The target is the ethyl tert-butyl ether degradation protein EthD from Actinomycetes.

Target sequence: MTNTLLALYNQPKDPAAFDRHYEETHSELGLAFPGLQSFSGTHPDLGADGSPAPYYFVAILTFDDEDALSAALASPAGEAAVADLANFAGAGVTLLHGPTTVYK

Starting nanobody, numbered sequentially along the chain: DVQLVESGGGSVQAGGSLRLSCAASGRTRSIKVMAWFRQAPGKEREFVVAILGRGIGASYADSVKGRFTISVDNAKDTVYLQMNSLKPEDTAVYYCAALRNLQLFSEDADYWGLGTQVTVSS

Here is the predicted structure of the unmutated complex.
């Protein structure tokens, strides 16, 4: 069953620097994950009242199954991606993962 | 519940080394992240390093990268921070933190130790 890794990034002190580092460096580290099926990200819109979204950026990575996701995180590519987080995500990041149910 | 006990702090001259330990006890299997933070007098608490899982990967602050090394002894539920090439700027109270979720760099840790003092003199 497809497994999804979500990276939920808190609002950075310098959003432009966050985006530049992610686009120029961190995304390439994510693309190097073995068994990666898909990789996308989104900057959530503001709330209806104009308040900031709970997260600044959400990365979405999918893998063929739980074992593929676990192996990717344990791989040299996964180690490099984790090591890079301190370079741009110092305001905080939460990693979630689990099975994906497809409704369409 | 989880309890964290730091040890290994002390005084050292610049260029010296210290090794900090953080022993976790209680429901330690729930811990997903172990981290070190530090706070110098009059400054905000700052992130030093985090280690994910049982040693899958680590992320270091730029100010300590190449000088500090985190490691874990999974049999003892203990993490270590080897601090080499210490500078006066490293003087702070060092806190061990633990999180039940894969959260990095967050000061909203689930568990905190009481801290251990590190003093680096010129």
């Amino acid at each position: 069953m497809t497994n999804t890794l979500l990276a939920l990034y808190n609002q950075p002190k310098d959003p432009a620097a966050f985006d530049r580092h992610y686009e120029e460096t961190h995304s390439e580290l994510g693309l190097a994950f073995p068994g990666l099926q898909s990789f996308s990200g989104t900057h959530p819109d503001l709330g209806a009242d104009g308040s900031p979204a709970p997260y600044y950026f959400v990365a979405i990575l999918t893998f063929d199954d739980e074992d593929a996701l676990s192996a990717a995180l344990a791989s040299p590519a996964g180690e490099a991606a984790v090591a890079d987080l301190a370079n741009f995500a110092g305001a905080g990041v939460t990693l979630l993962h689990g099975p994906t149910t497809v409704y369409k | 519940d989880v309890q964290l006990v730091e040890s290994g702090g002390g005084s050292v001259q610049a260029g010296g080394s210290l090794r900090l330990s953080c022993a976790a006890s209680g429901r330690t299997r729930s811990i997903k992240v172990m981290a070190w933070f530090r706070q110098a007098p009059g400054k905000e608490r700052e992130f030093v390093v985090a280690i994910l899982g049982r040693g899958i990967g680590a992320s270091y602050a730029d100010s300590v990268k190449g000088r500090f090394t985190i490691s874990v002894d999974n049999a003892k539920d203990t993490v270590y921070l080897q601090m080499n090439s210490l500078k006066p700027e490293d003087t702070a109270v060092y806190y061990c933190a633990a999180l039940r979720n894969l959260q990095l760099f967050s000061e909203d840790a689930d568990y905190w130790g009481l801290g251990t003092q590190v003093t680096v003199s010129s």

All structures and binding outcomes here are computed predictions, and none has been measured.

Round 1 substitutes S to T at position 106, in the binder's CDR3. From what the model says, this likely enhances binding. Neither residue makes steady contact with the target, and the only interface change is that binder L104 loses its packing against target L85, so the contacts do not explain the gain. The T106 design becomes the reference, on which further substitutions are made.

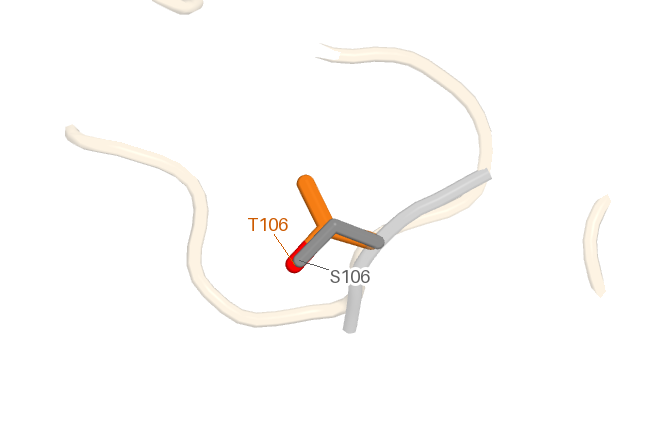
S to T at position 106, with the old side chain gray and the new one orange; target residues, blue in the close-ups, are too distant to appear here. Only one of the repeated predictions is pictured each time, with dashes for its possible hydrogen bonds; the text goes by what most predictions agree on, which may be fewer bonds.

Round 2 evaluates F to Y at position 105 in CDR3, which is predicted to hurt binding severely. Binder F105 nestles against target L85, A86, A89, G90, G92 and V93, whereas the tyrosine variant cannot be placed reliably on the target. The only addition is a hydroxyl, which suggests that this largely nonpolar site lacks the room or a hydrogen-bonding partner for it.

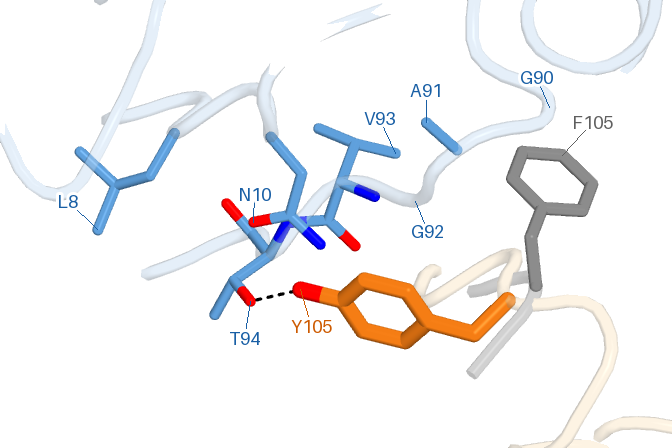
F to Y at position 105, with target L8, N10 and G90 through T94.

Round 3 substitutes Q to H at position 103 in CDR3, and the predicted association seems to deteriorate sharply. Binder Q103 rests against T94 on a target strand, but with histidine no dependable binding mode emerges. A rigid ring may fit beside T94 less readily than a flexible amide.

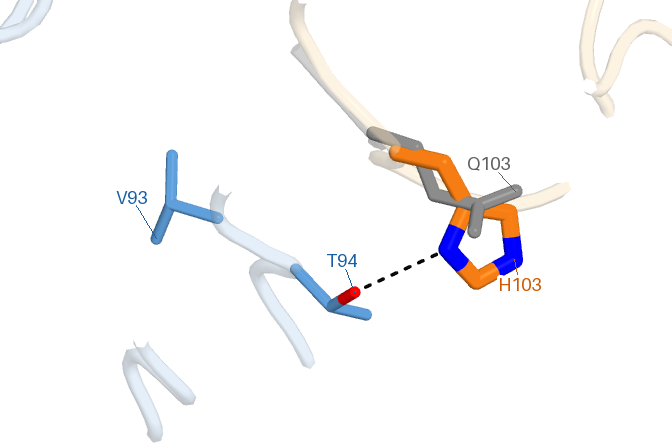
Q to H at position 103, with target V93 and T94.

Round 4 combines S to L at position 59 in CDR2 with L to R at position 102 in CDR3. According to the model, the pair likely diminishes binding greatly. In the reference, S59 hydrogen-bonds to the backbone of target V82, A83 and A86, while L102 lies against target L95 and pairs with its backbone. The variant's placement is uncertain. Leucine has no hydroxyl to offer and arginine brings charge to a hydrophobic contact, so either could be responsible.

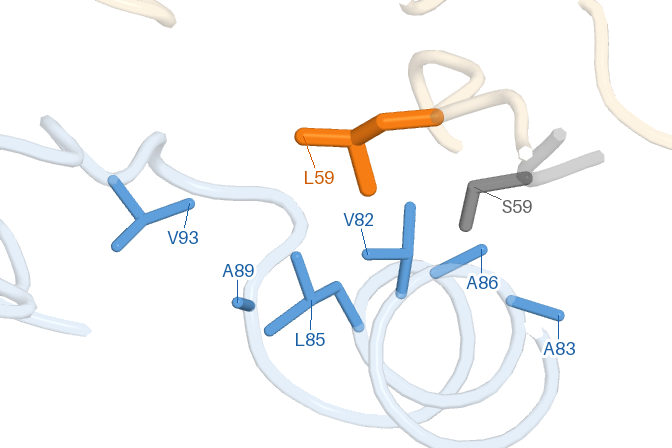
S to L at position 59, with target V82, A83, L85, A86, A89 and V93.

Round 5 evaluates I to L at position 56, G to D at position 57 and F to Q at position 105, which together are predicted to hurt binding badly. In the reference CDR2, I56 contacts target L73 and G57 grazes target E79 and V82. The variant yields no convincing complex. Replacing the well-packed F105 ring with a polar amide is a plausible cause, though the CDR2 substitutions may contribute.

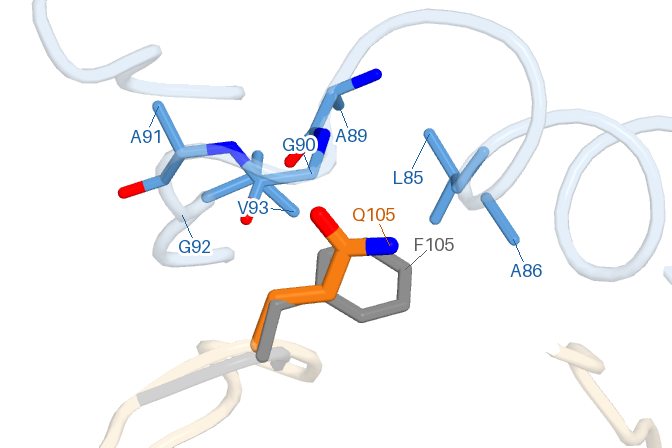
F to Q at position 105, overlaid on the reference pose, with target L85, A86 and A89 through V93.

Round 6 makes a single substitution, F to S at position 105, and the modelled association seems to deteriorate steeply. The binder no longer has a well-defined position. Serine is probably too small and polar to cover the surface between target L85 and V93, and this result shows that losing the phenylalanine is enough to upset the predicted complex.

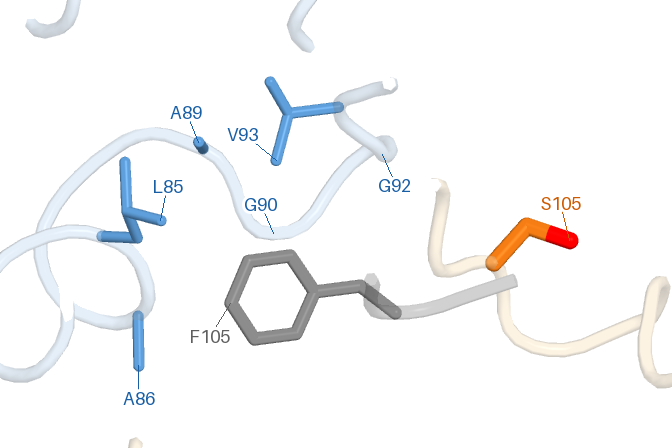
F to S at position 105, overlaid on the reference pose, with target L85, A86, A89, G90, G92 and V93.

Round 7 introduces S to N at position 59, L to M at position 102 and Q to L at position 103. The model indicates that these likely diminish binding by a wide margin, leaving no trustworthy interface. Asparagine may be too long to reproduce serine's hydrogen bonds to the target helix, and leucine removes a polar group beside target T94. Methionine preserves the hydrophobic character facing target L95, but this round cannot separate the effects.

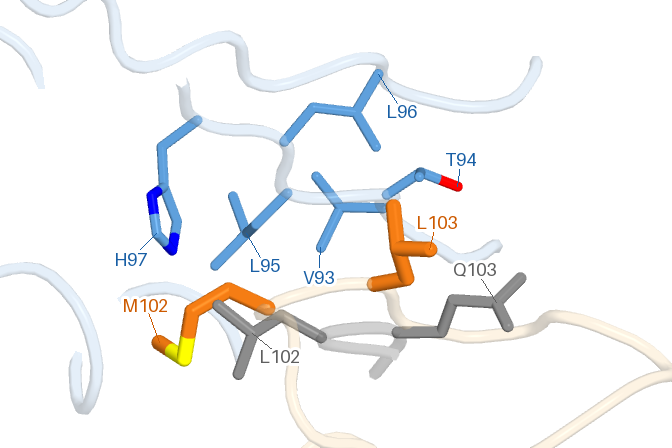
L to M at position 102 and Q to L at position 103, with target V93 through H97.

Round 8 evaluates S to D at position 59 with L to F at position 102, a pair predicted to hurt binding heavily. The new contacts cannot be assigned with confidence. Ionized aspartate cannot donate a side-chain hydrogen bond to the target's backbone carbonyls as serine can, which may account for the loss. An effect of the phenylalanine beside target L95 cannot be excluded.

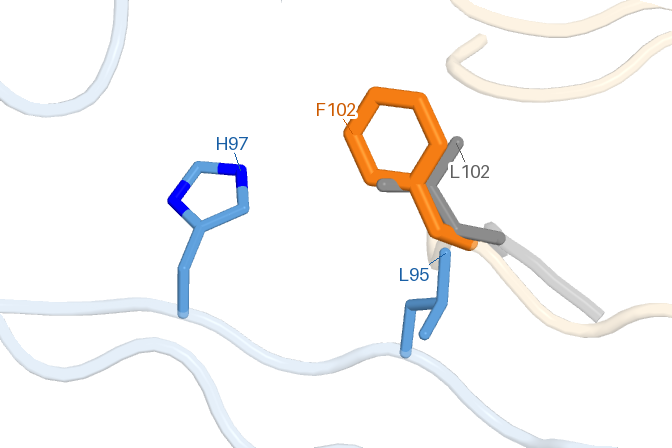
L to F at position 102, with target L95 and H97.

Round 9 brings together A to Y at position 58, Q to Y at position 103 and F to H at position 105. With these, the predicted association seems to deteriorate drastically, and no clear binding mode remains. Binder A58 only brushes target V82 and A83, where tyrosine may be too bulky. A ring at 103 and a more polar residue at 105 also echo earlier losses, so the cause may be shared.

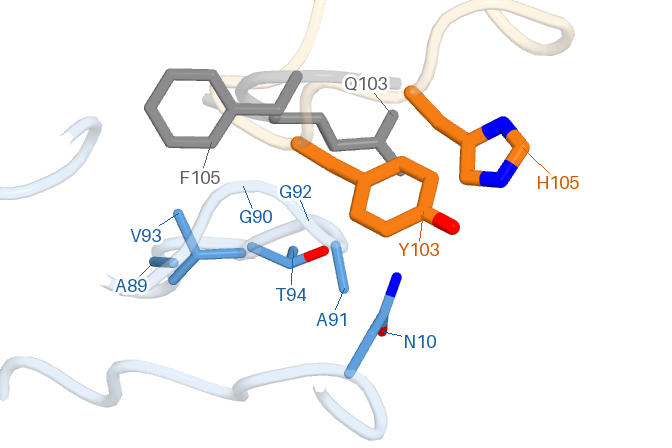
F to H at position 105 and Q to Y at position 103, overlaid on the reference pose, with target N10 and A89 through T94.

Round 10 substitutes L to Y at position 102. From what the model says, this likely has no appreciable effect on binding, and the reference keeps leucine. Y102 retains both the backbone hydrogen bond and the packing with target L95. Since the position accommodates an aromatic ring, the loss in round 8 more probably arises from the aspartate at binder position 59.

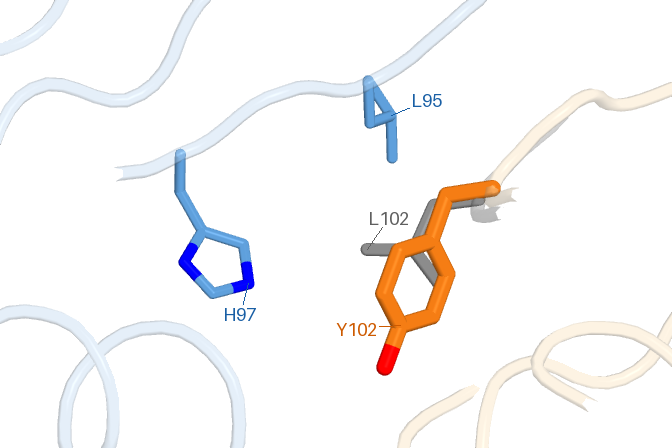
L to Y at position 102, with target L95 and H97.

Round 11 evaluates L to Y at position 52, G to V at position 57 and L to F at position 104, which are computed to hurt binding severely. In the reference, L52 sits against target V82, and L104 meets target V93 through both packing and a backbone hydrogen bond. The variant is not reliably positioned. Every substitution adds bulk, so crowding is a reasonable inference, although its source is not isolated.

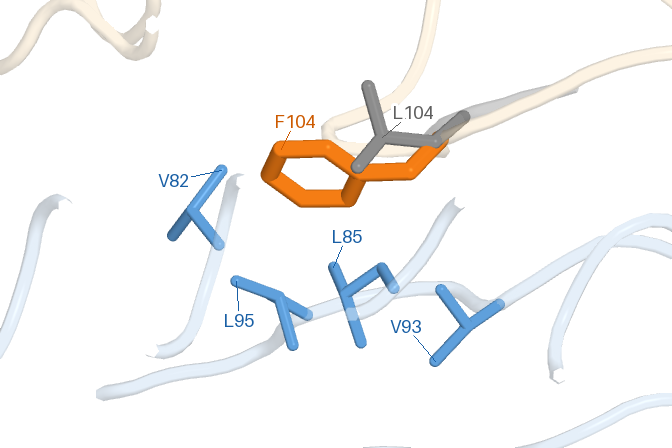
L to F at position 104, with target V82, L85, V93 and L95.

Round 12 substitutes G to F at position 57, and the modelled association seems to deteriorate greatly. Glycine's glancing contact with target E79 and V82 gives way to an unresolved interface. Light contact need not mean spare room: CDR2 may pass too close to the helix for a large side chain, or may need a backbone shape that favors glycine.

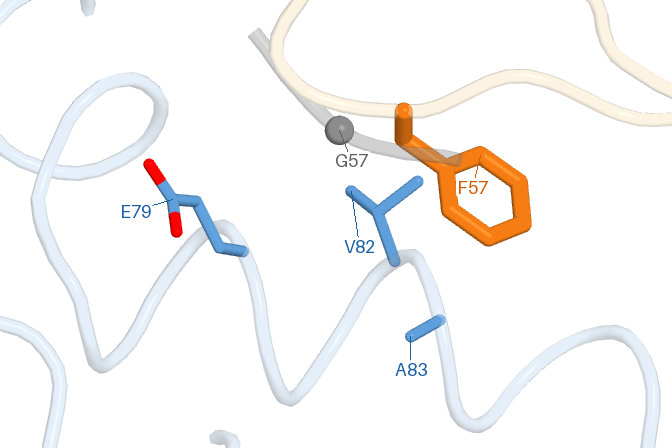
G to F at position 57, with target E79, V82 and A83.

Round 13 pairs L to M at position 102 with Q to T at position 103. According to the model, this likely enhances binding. M102 keeps the backbone pairing and packing with target L95, while T103 forms a hydrogen bond to target T94, where glutamine only made packing contact. That bond and threonine's preference for extended strands may explain the gain, though neither substitution is tested alone. Both enter the reference.

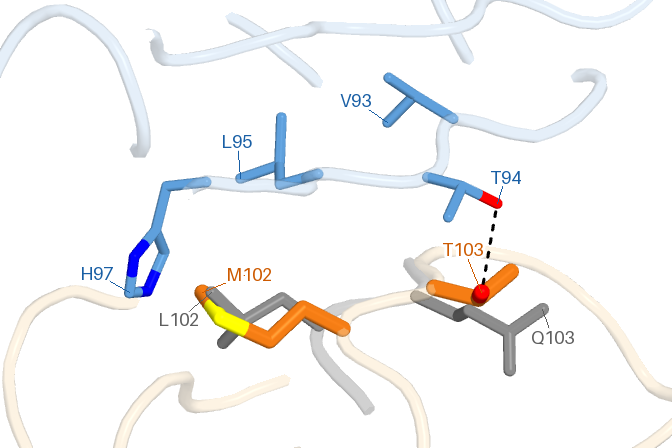
L to M at position 102 and Q to T at position 103, with target V93, T94, L95 and H97.

Round 14 evaluates L to F at position 52 in CDR2, which is predicted to hurt binding badly. Leucine leans on target V82, whereas the phenylalanine variant finds no credible placement. Both side chains are hydrophobic, so size or shape is the likelier problem, consistent with the tyrosine at this position in round 11.

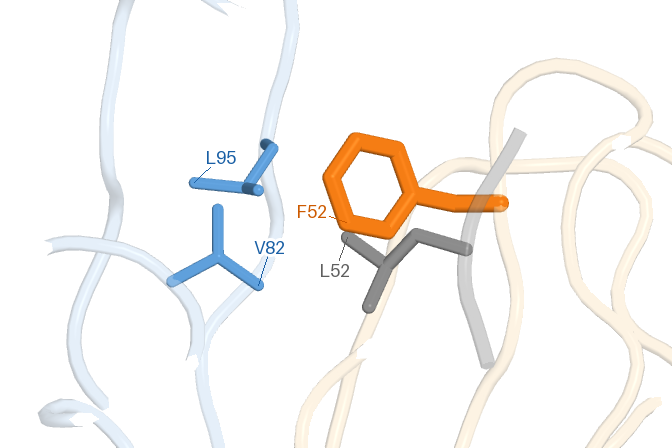
L to F at position 52, with target V82 and L95.

Round 15 combines I to L at position 56, G to N at position 57 and L to Q at position 104. With these, the predicted association seems to deteriorate sharply, and the arrangement of the complex becomes uncertain. Glutamine puts a polar group where leucine meets target V93, and asparagine adds a side chain where glycine skims target V82. Either may matter, and the effect at position 56 is unknown.

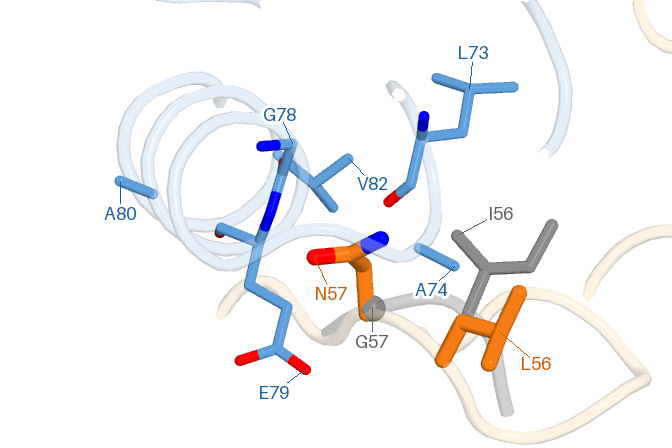
G to N at position 57 and I to L at position 56, overlaid on the reference pose, with target L73, A74, G78, E79, A80 and V82.

Round 16 introduces I to G at position 56, A to S at position 58 and L to H at position 99. The model indicates that the set likely enhances binding. G56 gives up isoleucine's contact with target L73, S58 stays in light contact with target V82 and A83, and CDR3 position 99 has no steady target contact before or after. Binder S59 gains packing against target A83, so CDR2 may settle more closely on the helix. No single substitution can be credited, and all three enter the reference.

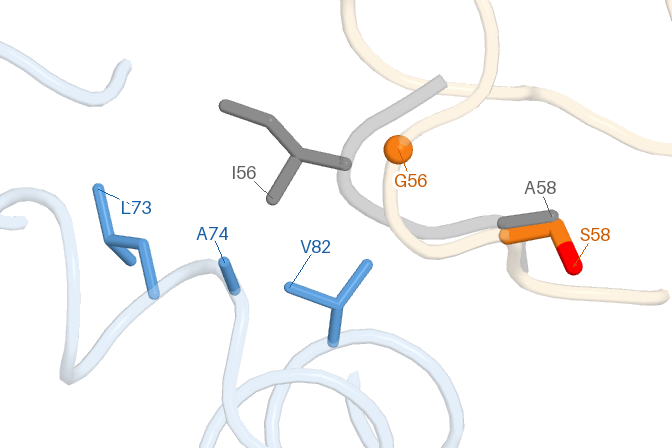
I to G at position 56 and A to S at position 58, with target L73, A74 and V82.

Round 17 evaluates G to R at position 57, L to R at position 104 and F to V at position 105, which are predicted to hurt binding severely. No dependable complex results. The arginines bring bulk and charge near target V82 and V93, and valine probably covers much less of the target than the phenylalanine ring. Any of these could contribute, and the reference is unchanged.

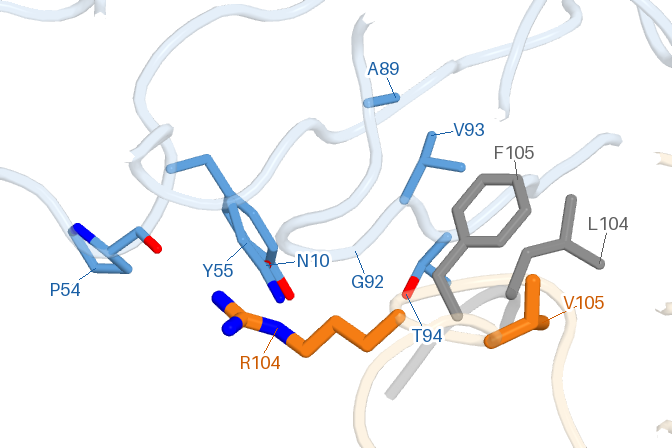
F to V at position 105 and L to R at position 104, overlaid on the reference pose, with target N10, P54, Y55, A89 and G92 through T94.

The best design is the reference from round 16, which is predicted to bind far better than the starting nanobody. It differs from the start in carrying G56, S58, H99, M102, T103 and T106.

Final sequence: DVQLVESGGGSVQAGGSLRLSCAASGRTRSIKVMAWFRQAPGKEREFVVAILGRGGGSSYADSVKGRFTISVDNAKDTVYLQMNSLKPEDTAVYYCAAHRNMTLFTEDADYWGLGTQVTVSS

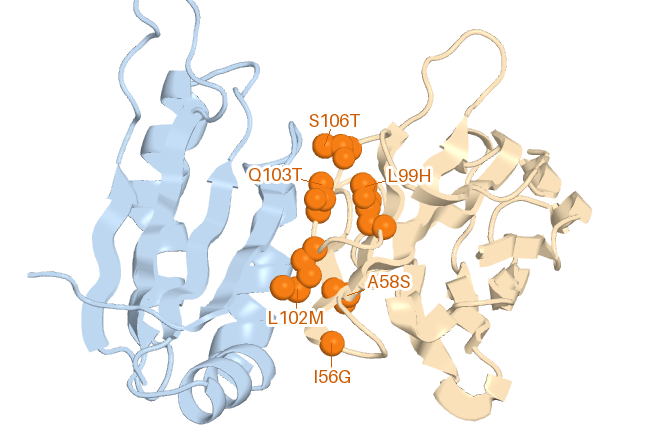
The final complex, with the target pale blue, the binder pale orange and the side chains that differ from the start as orange spheres.

The predictions favor a binder whose CDR3 pairs with the target strand from V93 to L95 while CDR2 lies along the neighboring helix. Binder positions 102 and 104 supply backbone hydrogen bonds to target L95 and V93, respectively. Position 102 accepts leucine, methionine or tyrosine, each able to lie against target L95. At 103, threonine is favored alongside M102 and hydrogen-bonds to target T94. Leucine is the supported choice at 104, although its alternatives appear only in combinations. Position 105 calls for phenylalanine, whose nonpolar ring sits where the target's helix, loop and strand meet.

Along the helix, the predictions favor leucine at binder position 52 against target V82, glycine at 57, and serine at 59 to hydrogen-bond with the target backbone, though S59 is never replaced alone. Framework K65 hydrogen-bonds to target N87 and remains untested, while the contact between binder position 56 and target L73 appears dispensable. The clearest things to avoid are aromatic bulk at 52 or 57, histidine at 103 and polar replacements for F105, even one as similar as tyrosine.